Sequence edits to a minibinder against bacterial glycerol-3-phosphate cytidylyltransferase

The target was bacterial glycerol-3-phosphate cytidylyltransferase.

Target sequence: MKIGYTTGVYDLFHIGHLNLLKNAKGLCDKLIVGVTVDELVSYKNKKAVIPFNERLEIVRSIKYVDAAIPQECIDKFEQWKKLRFDILFVGDDWYNSPSWAEMEKKFAEVNVKIIYFPYTKGTSSTILNNTLKKLREE

Starting binder sequence: NEEIERLRAQLLAEMREYIRDGYDDITDEEFREFQRLFYVGRQLLNAIETDGEYEGDGEYYDPTLSLEENYERVKRRFDRLYEQIAERIRRER

Predicted starting complex, target first:
């Protein structure tokens, strides 16, 4: 049995989010999803439109998600110590990032595979937010 | 595009078989290359679907070739690597 883990804000949940979770579940037996708490979103100089508790409930309801939990810190290795997942799924923001190379080394030492997913074309939170801003200015 | 979705599903299914069959036996170096080919392949399919520019990692990408030709090269490398790893594992069992 292989346990997968991925994290995200999952604000304004859309087909891009669903496809990522579907693809991740296709590569593991159980998928745990960390949903970013509002405090951690602010650390990234962003704000979620939908509050954390609602984002968590939505993600928890998705059929590809076996468990949804709060993501309260950025450090994926600290999360691994608690969750002992086998596969870490990350978005393409981190692909070939020098800061992520150290995380790759740490996870290799404990036999955790990291799999990168490029974003699929389509609706995104950025597109939706820009659309909403445009509609409100009219 | 139905053809692009078919190719995406095929690549995902092959990655799943690889994880199912080789997870405990694959070396870190083998997995890193396999993951890079998987990622680049999916990025190329995204670019083909949008009739857009490839915005991913430059390794395994030749800008003198079409997006479709680049995908074919990457897919051949992906398939060859899978077979090489499978053969190594069979020999070692």
């Amino acid at each position: 049995m292989k346990i997968g883990y991925t994290t995200g804000v999952y604000d304004l949940f859309h087909i891009g989010h669903l496809n990522l979770l579907k693809n991740a579940k296709g590569l593991c037996d159980k998928l745990i999803v960390g949903v970013t708490v509002d405090e951690l979103v602010s650390y990234k100089n962003k704000k979620a439109v939908i509050p954390f508790n609602e984002r968590l409930e939505i993600v928890r309801s998705i059929k590809y998600v076996d468990a949804a939990i709060p993501q309260e810190c950025i450090d994926k290795f600290e999360q691994w110590k608690k969750l002992r997942f086998d596969i870490l799924f990350v978005g393409d923001d981190w692909y070939n990032s020098p800061s992520w190379a150290e995380m790759e080394k740490k996870f290799a030492e404990v036999n955790v595979k990291i799999i990168y997913f490029p974003y699929t074309k389509g609706t995104s939170s950025t597109i939706l937010n820009n659309t909403l801003k445009k509609l409100r200015e009219e | 595009n139905e053809e692009i979705e078919r190719l995406r599903a095929q690549l995902l299914a092959e990655m799943r078989e690889y994880i199912r069959d080789g997870y405990d036996d694959i070396t870190d170096e083998e997995f890193r290359e396999f993951q890079r080919l998987f990622y680049v392949g999916r990025q190329l399919l995204n670019a083909i679907e949008t009739d857009g520019e490839y915005e991913g990692d430059g390794e395994y990408y030749d800008p003198t070739l079409s997006l479709e030709e680049n995908y074919e090269r990457v897919k051949r490398r992906f398939d060859r690597l899978y077979e090489q790893i499978a053969e190594r594992i069979r020999r070692e069992r």

Every structure and outcome described here was computed, and none was measured experimentally.

1. When R to Q at position 32 and E to L at position 49 were introduced into helix 2 of the starting binder, predicted binding declined sharply. Neither original residue had held a steady target contact, yet the variant could not be placed on the target with confidence. The contacts did not explain this, although the lost charges may have supported the binder's own fold.

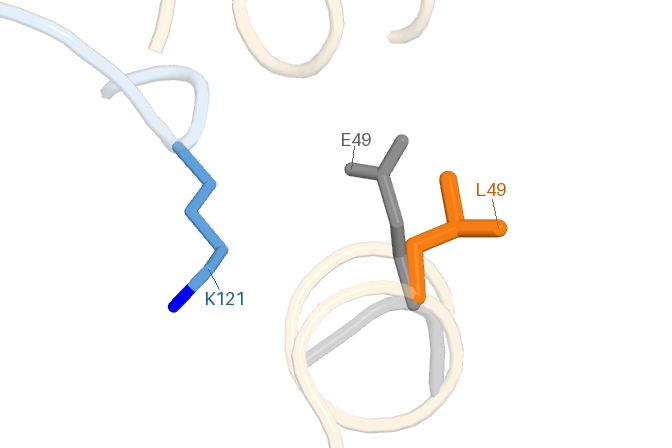
E to L at position 49, overlaid on the earlier pose near target K121, with the old side chain gray, the new one orange and the target blue. In every panel, a dashed line is a polar contact in that particular model; the description keeps to bonds found in a majority of the models.

2. For Y to F at position 23, in helix 1, predicted binding was higher, and this variant became the best design so far. Binder Y23 had rested against target K2, D86 and K113 and hydrogen-bonded to the backbone of D86 and N111. F23 gave up those bonds, kept the packing and also reached target I87. A fully nonpolar ring probably suited this patch of isoleucine and lysine carbon chains better.

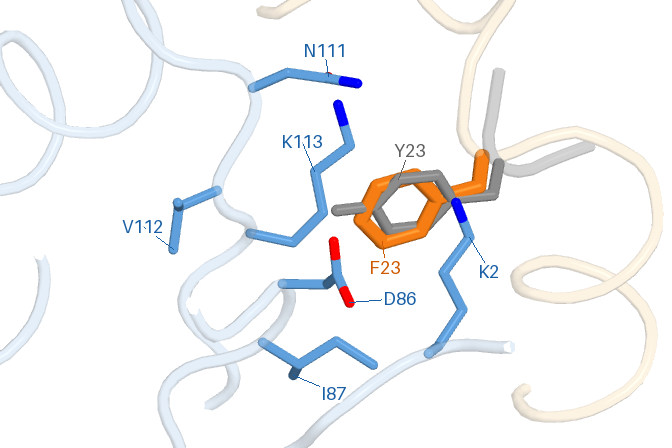
Y to F at position 23, among target K2, D86, I87, N111 and K113.

3. The pair L to F at position 12 and R to K at position 16, both in helix 1, was predicted to be a setback. Binder F12 left target L27 for F117 and P118, while K16 hydrogen-bonded to target N23 in place of the arginine's salt bridge with D29. The binder shifted, and its M15 lost target L27 and I115. Either the bulkier ring or the shorter cation could have unseated the helix.

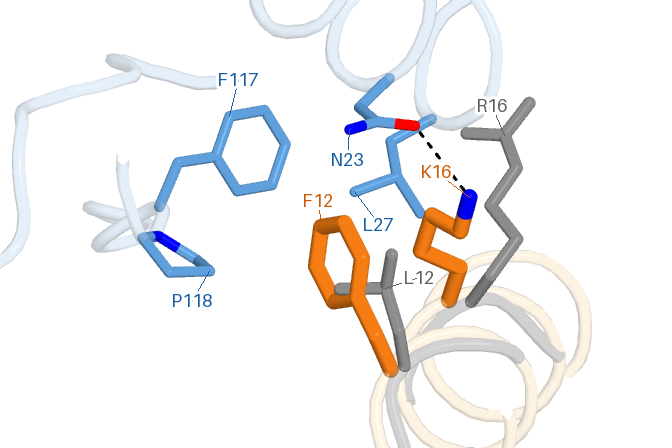
L to F at position 12 and R to K at position 16, with target N23, L27, F117 and P118.

4. Modelled binding after F to W at position 31, in helix 2, was essentially unchanged, so F31 was retained. Both rings lay against target K113 and I115, and the indole added a hydrogen bond to the backbone of I114. That bond may only have repaid the cost of taking polar groups out of water.

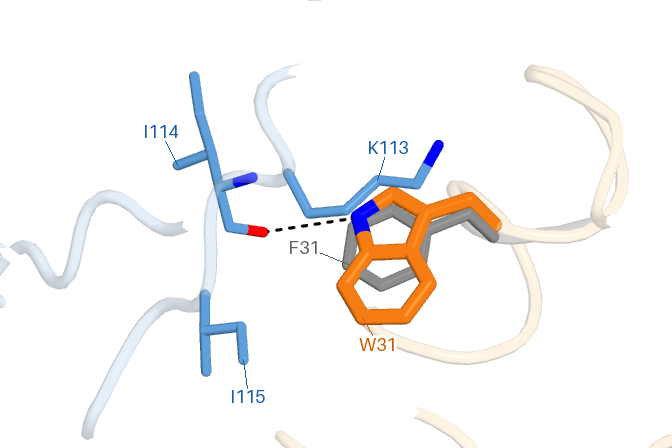
F to W at position 31, beside target K113, I114 and I115.

5. When L to V at position 12 and I to L at position 26 were introduced into the best design so far, predicted binding fell steeply. Binder V12 touched target G26 and L27 but no longer N23, and loop residue 26 lost its glancing contact with target K113. Binder M15 and F23 also lost packing, suggesting that even conservative edits could disturb the seating of helix 1.

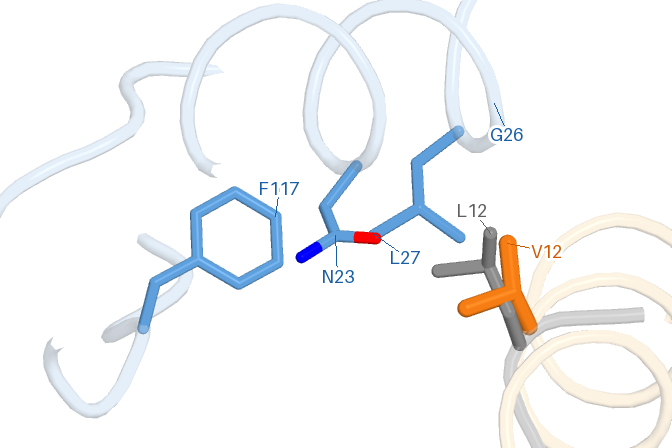
L to V at position 12, with target N23, G26, L27 and F117.

6. For L to Q at position 12 with R to K at position 16, computed binding was lower. Binder Q12 hydrogen-bonded to the target backbone at N23, and K16 did so at C28, but the salt bridge to target D29 disappeared. Losing that bridge, or placing a polar amide against target L27, may have outweighed the new bonds.

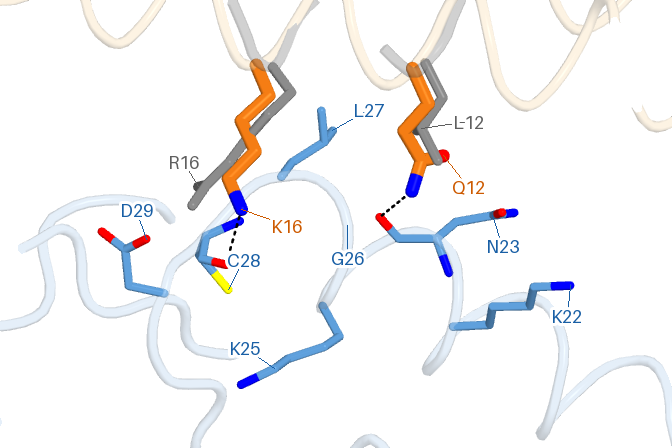
L to Q at position 12 and R to K at position 16, with target N23, G26, L27, C28 and D29.

7. Combining F to Q at position 23 with F to Y at position 31 was a predicted step backward. Binder Q23 only grazed target K2, whereas the ring had covered K2, D86, I87 and K113. Binder Y31 gained a hydrogen bond to the backbone of target I114, and the binder adopted a different pose. Lost aromatic packing at position 23 was a plausible cause, though the edits were not separated.

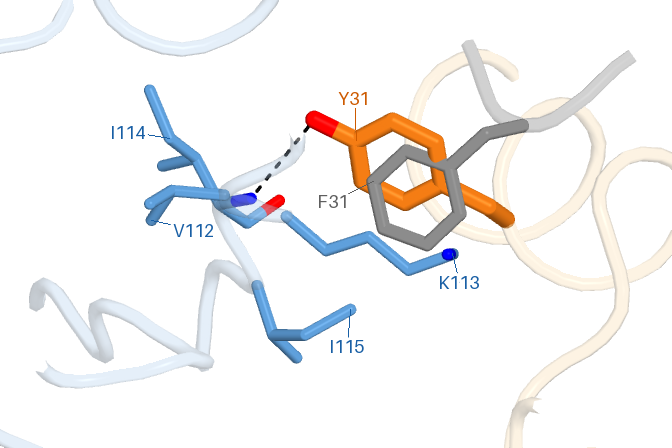
F to Y at position 31, beside target V112, K113, I114 and I115.

8. Expected binding after R to M at position 16 and Q to Y at position 35 was greatly reduced, and no reliable arrangement of the complex emerged. Methionine could not reproduce the arginine's salt bridge to target D29. In helix 2, tyrosine may have been too large for the site where binder Q35 had met target I115 and hydrogen-bonded to the backbone of Y116.

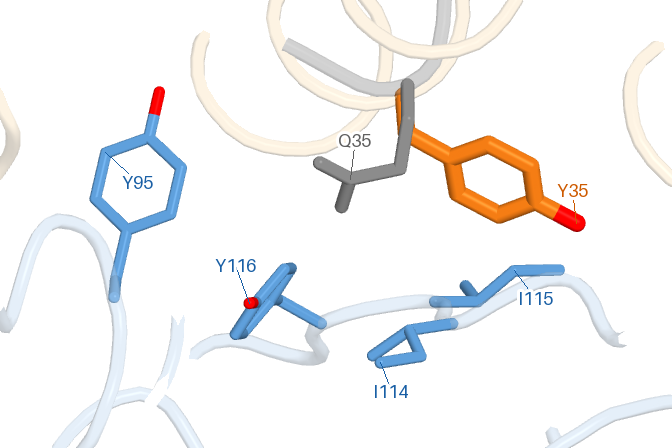
Q to Y at position 35, overlaid on the earlier pose with target Y95, I114, I115 and Y116.

9. When I to F at position 26 and E to I at position 53, both in loops, were introduced, predicted binding improved, and both edits were carried forward. Binder F26 settled against target K113, which isoleucine had only brushed. Position 53, previously unengaged, made a backbone hydrogen bond to target K121, and binder D51 gained a salt bridge to the same lysine, while binder D24 lost its bridge to target K2. Better anchoring of either loop could have accounted for the gain.

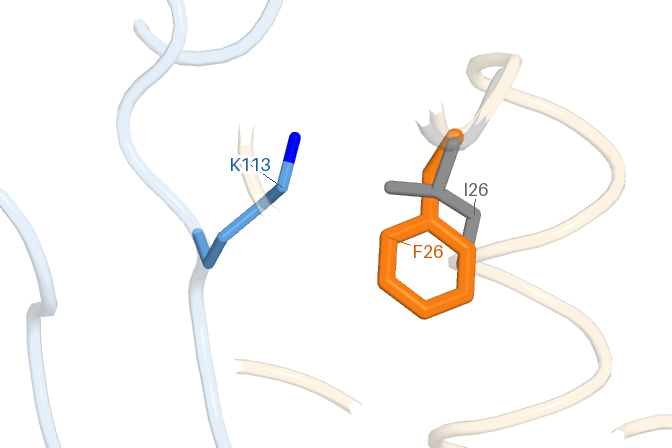
I to F at position 26, next to target K113.

10. For E to L at positions 3 and 14, both in helix 1, modelled binding was much lower. Neither position engaged the target steadily before or after, yet binder R16 lost its bonds to target C28 and D29, and binder R42 lost target F117. The effect was presumably indirect, perhaps because replacing charges with hydrophobic side chains disturbed the helix's placement.

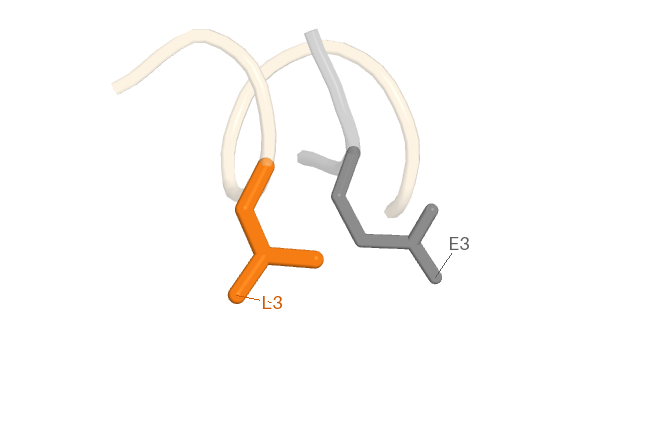
E to L at position 3, with no target residue near enough to be drawn.

11. The pair D to L at position 24 and F to Y at position 26 was predicted to be a major setback. Binder L24 still touched target N111 but could not keep the aspartate's hydrogen bond, and Y26 came away from target K113. Binder M15 and Q35 both lost target I115, so the disturbance appeared to spread into the hydrophobic centre of the interface.

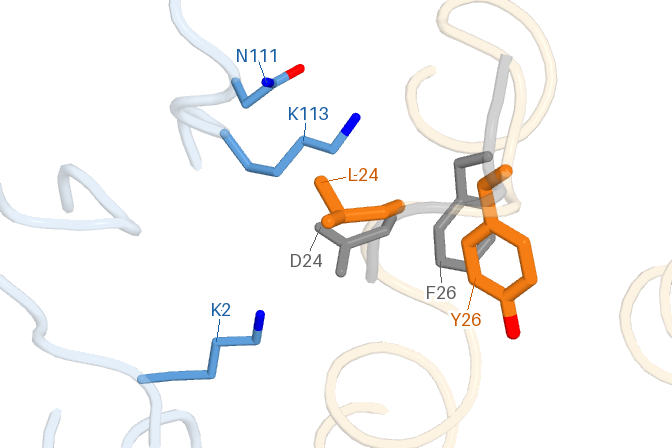
D to L at position 24 and F to Y at position 26, with target K2, N111 and K113.

12. Computed binding after R to E at position 16 and F to S at position 23 was sharply reduced, and the binder's placement became uncertain. Glutamate put a negative charge where arginine had paired with target D29, and serine was too small to replace the ring against target I87 and K113. Helix 1 had probably lost two anchors at once.

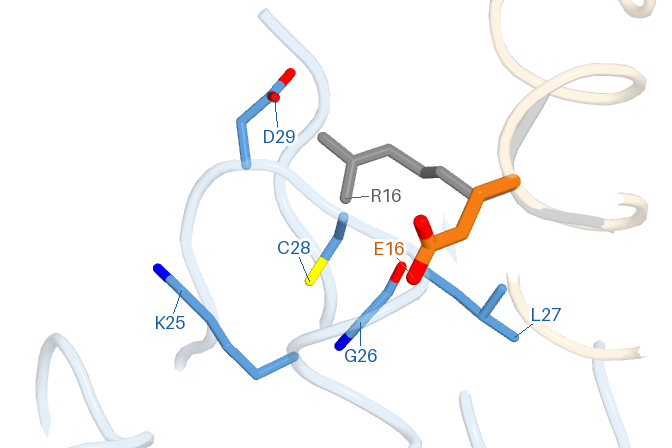
R to E at position 16, overlaid on the earlier pose with target G26, L27, C28 and D29.

13. When F to H at position 23 was introduced alone, predicted binding declined greatly. Binder H23 kept target K2 and K113 and hydrogen-bonded to the backbone of D86, but lost I87. The pose shifted, and binder D51 and I53 released target K121. As with the original tyrosine, a more polar ring made a backbone bond and missed I87, suggesting that nonpolar packing mattered more here.

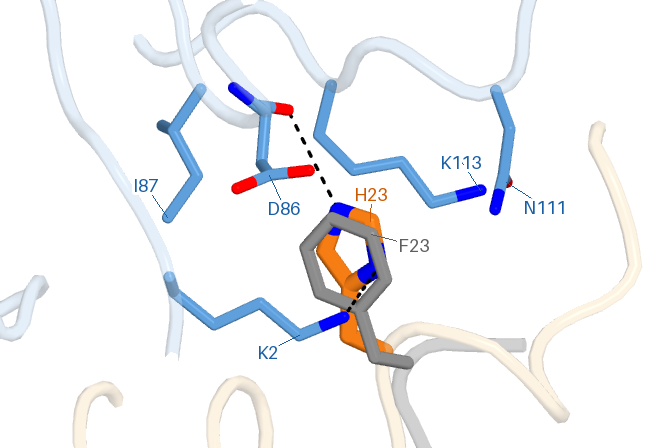
F to H at position 23, among target K2, D86, I87, N111 and K113.

14. For the loop edits T to G at position 50 and D to K at position 51, predicted binding was higher, and the variant became the best design so far. Binder K51 traded the aspartate's salt bridge with target K121 for a backbone-to-backbone hydrogen bond and packing against T120. Binder N46 bonded to the backbone of target Y119, although binder I53 and D57 lost hydrogen bonds. G50 gave up the threonine's faint contact with target K121, but its flexibility may have let the two backbones align.

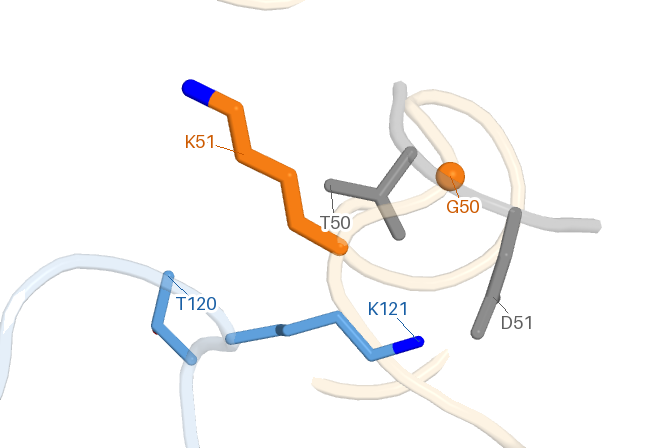
T to G at position 50 and D to K at position 51, with target T120 and K121.

15. The edit I to R at position 85, in helix 3, was predicted to weaken binding. Neither residue made a lasting target contact. Binder Q35 nevertheless moved from target I115 and Y116 to E104 and I114, and binder R42 lost its hydrogen bond to target N23. The new charge may have altered how helix 3 supported helix 2.

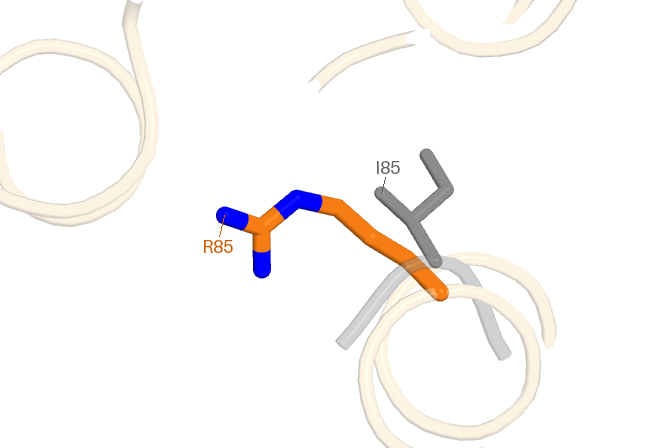
I to R at position 85, with no target residue close enough to appear.

16. Expected binding after L to F at position 12 and Y to D at position 82 was reduced. Binder F12 kept target N23 and L27 and added G26, while position 82, in helix 3, stayed off the interface. Binder I19 gained packing, but R16 and F23 lost hydrogen bonds and F38 lost target F117. Crowding by the ring or weaker support from helix 3 could have been responsible.

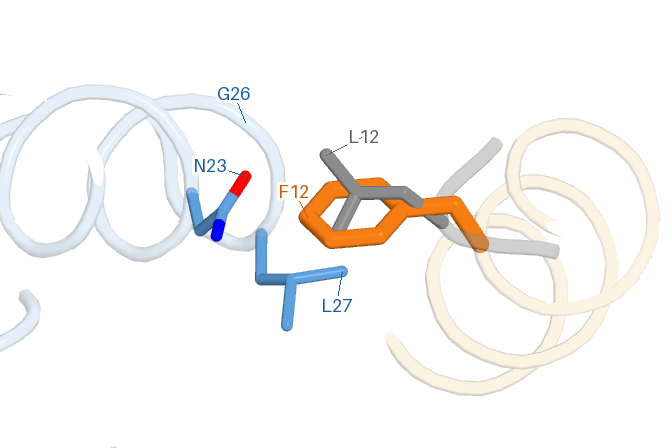
L to F at position 12, beside target N23, G26 and L27.

17. When F to W at position 31 was introduced into the best design so far, now carrying the loop edits, predicted binding held about steady, and the edit was not kept. Binder F31 had touched only target K113, whereas W31 also reached I115 and the backbone of I114. Binder R16 lost its bond to target C28, which may have offset these gains.

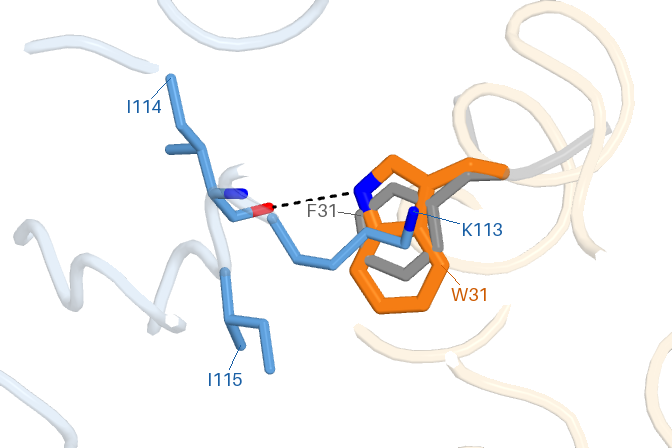
F to W at position 31, with target K113, I114 and I115.

18. For F to W at position 26 with F to M at position 31, modelled binding was far lower, and no dependable pose was found. Both phenylalanines had bordered target K113, F26 only lightly. Enlarging one ring while replacing the other with a flexible chain may have spoiled the fit around that lysine.

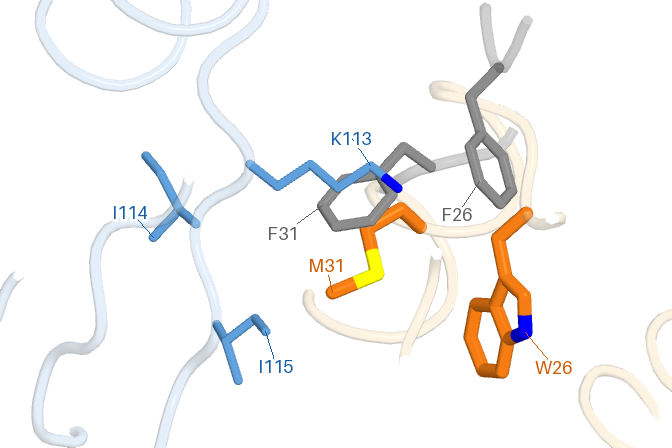
F to W at position 26 and F to M at position 31, with target K113, I114 and I115.

The best design overall was variant 14, which had a confidently modelled interface and was predicted to bind far better than the start. It carried Y to F at position 23, I to F at position 26, T to G at position 50, D to K at position 51 and E to I at position 53.

Final binder sequence: NEEIERLRAQLLAEMREYIRDGFDDFTDEEFREFQRLFYVGRQLLNAIEGKGIYEGDGEYYDPTLSLEENYERVKRRFDRLYEQIAERIRRER

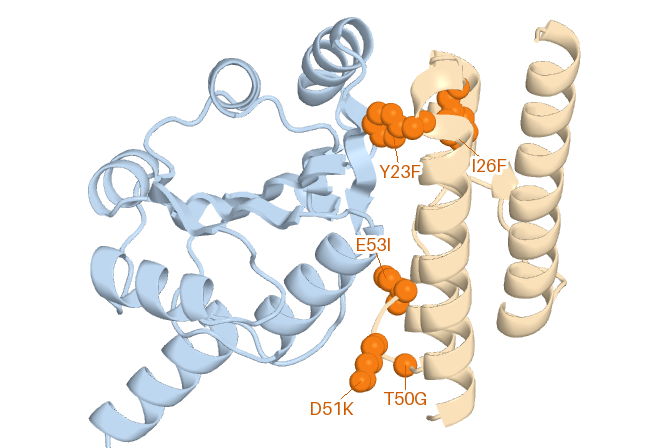
The final complex, with the target pale blue, the binder pale orange and side chains that differ from the start as orange spheres.

Overall, the predictions favored a binder that covered target L27, I87, I115 and F117 with nonpolar and aromatic side chains, here L12, M15, F23, F38 and Y39. The clearest preference was at position 23, where phenylalanine outperformed tyrosine and histidine in single edits. Position 31 accepted phenylalanine or tryptophan. Paired edits suggested, less firmly, leucine at position 12, arginine at 16 facing target D29, aspartate at 24, phenylalanine at 26 and glutamine at 35. The favored loop, with G50 and K51, met target K121 backbone to backbone.

The predictions disfavored polar replacements for binder F23, variants lacking R16, and the tested edits that removed charges or put them in place of hydrophobic residues outside the interface, apart from the variant in which I53 became a contact. An added hydrogen bond was not enough by itself, particularly when it came at the cost of nonpolar packing.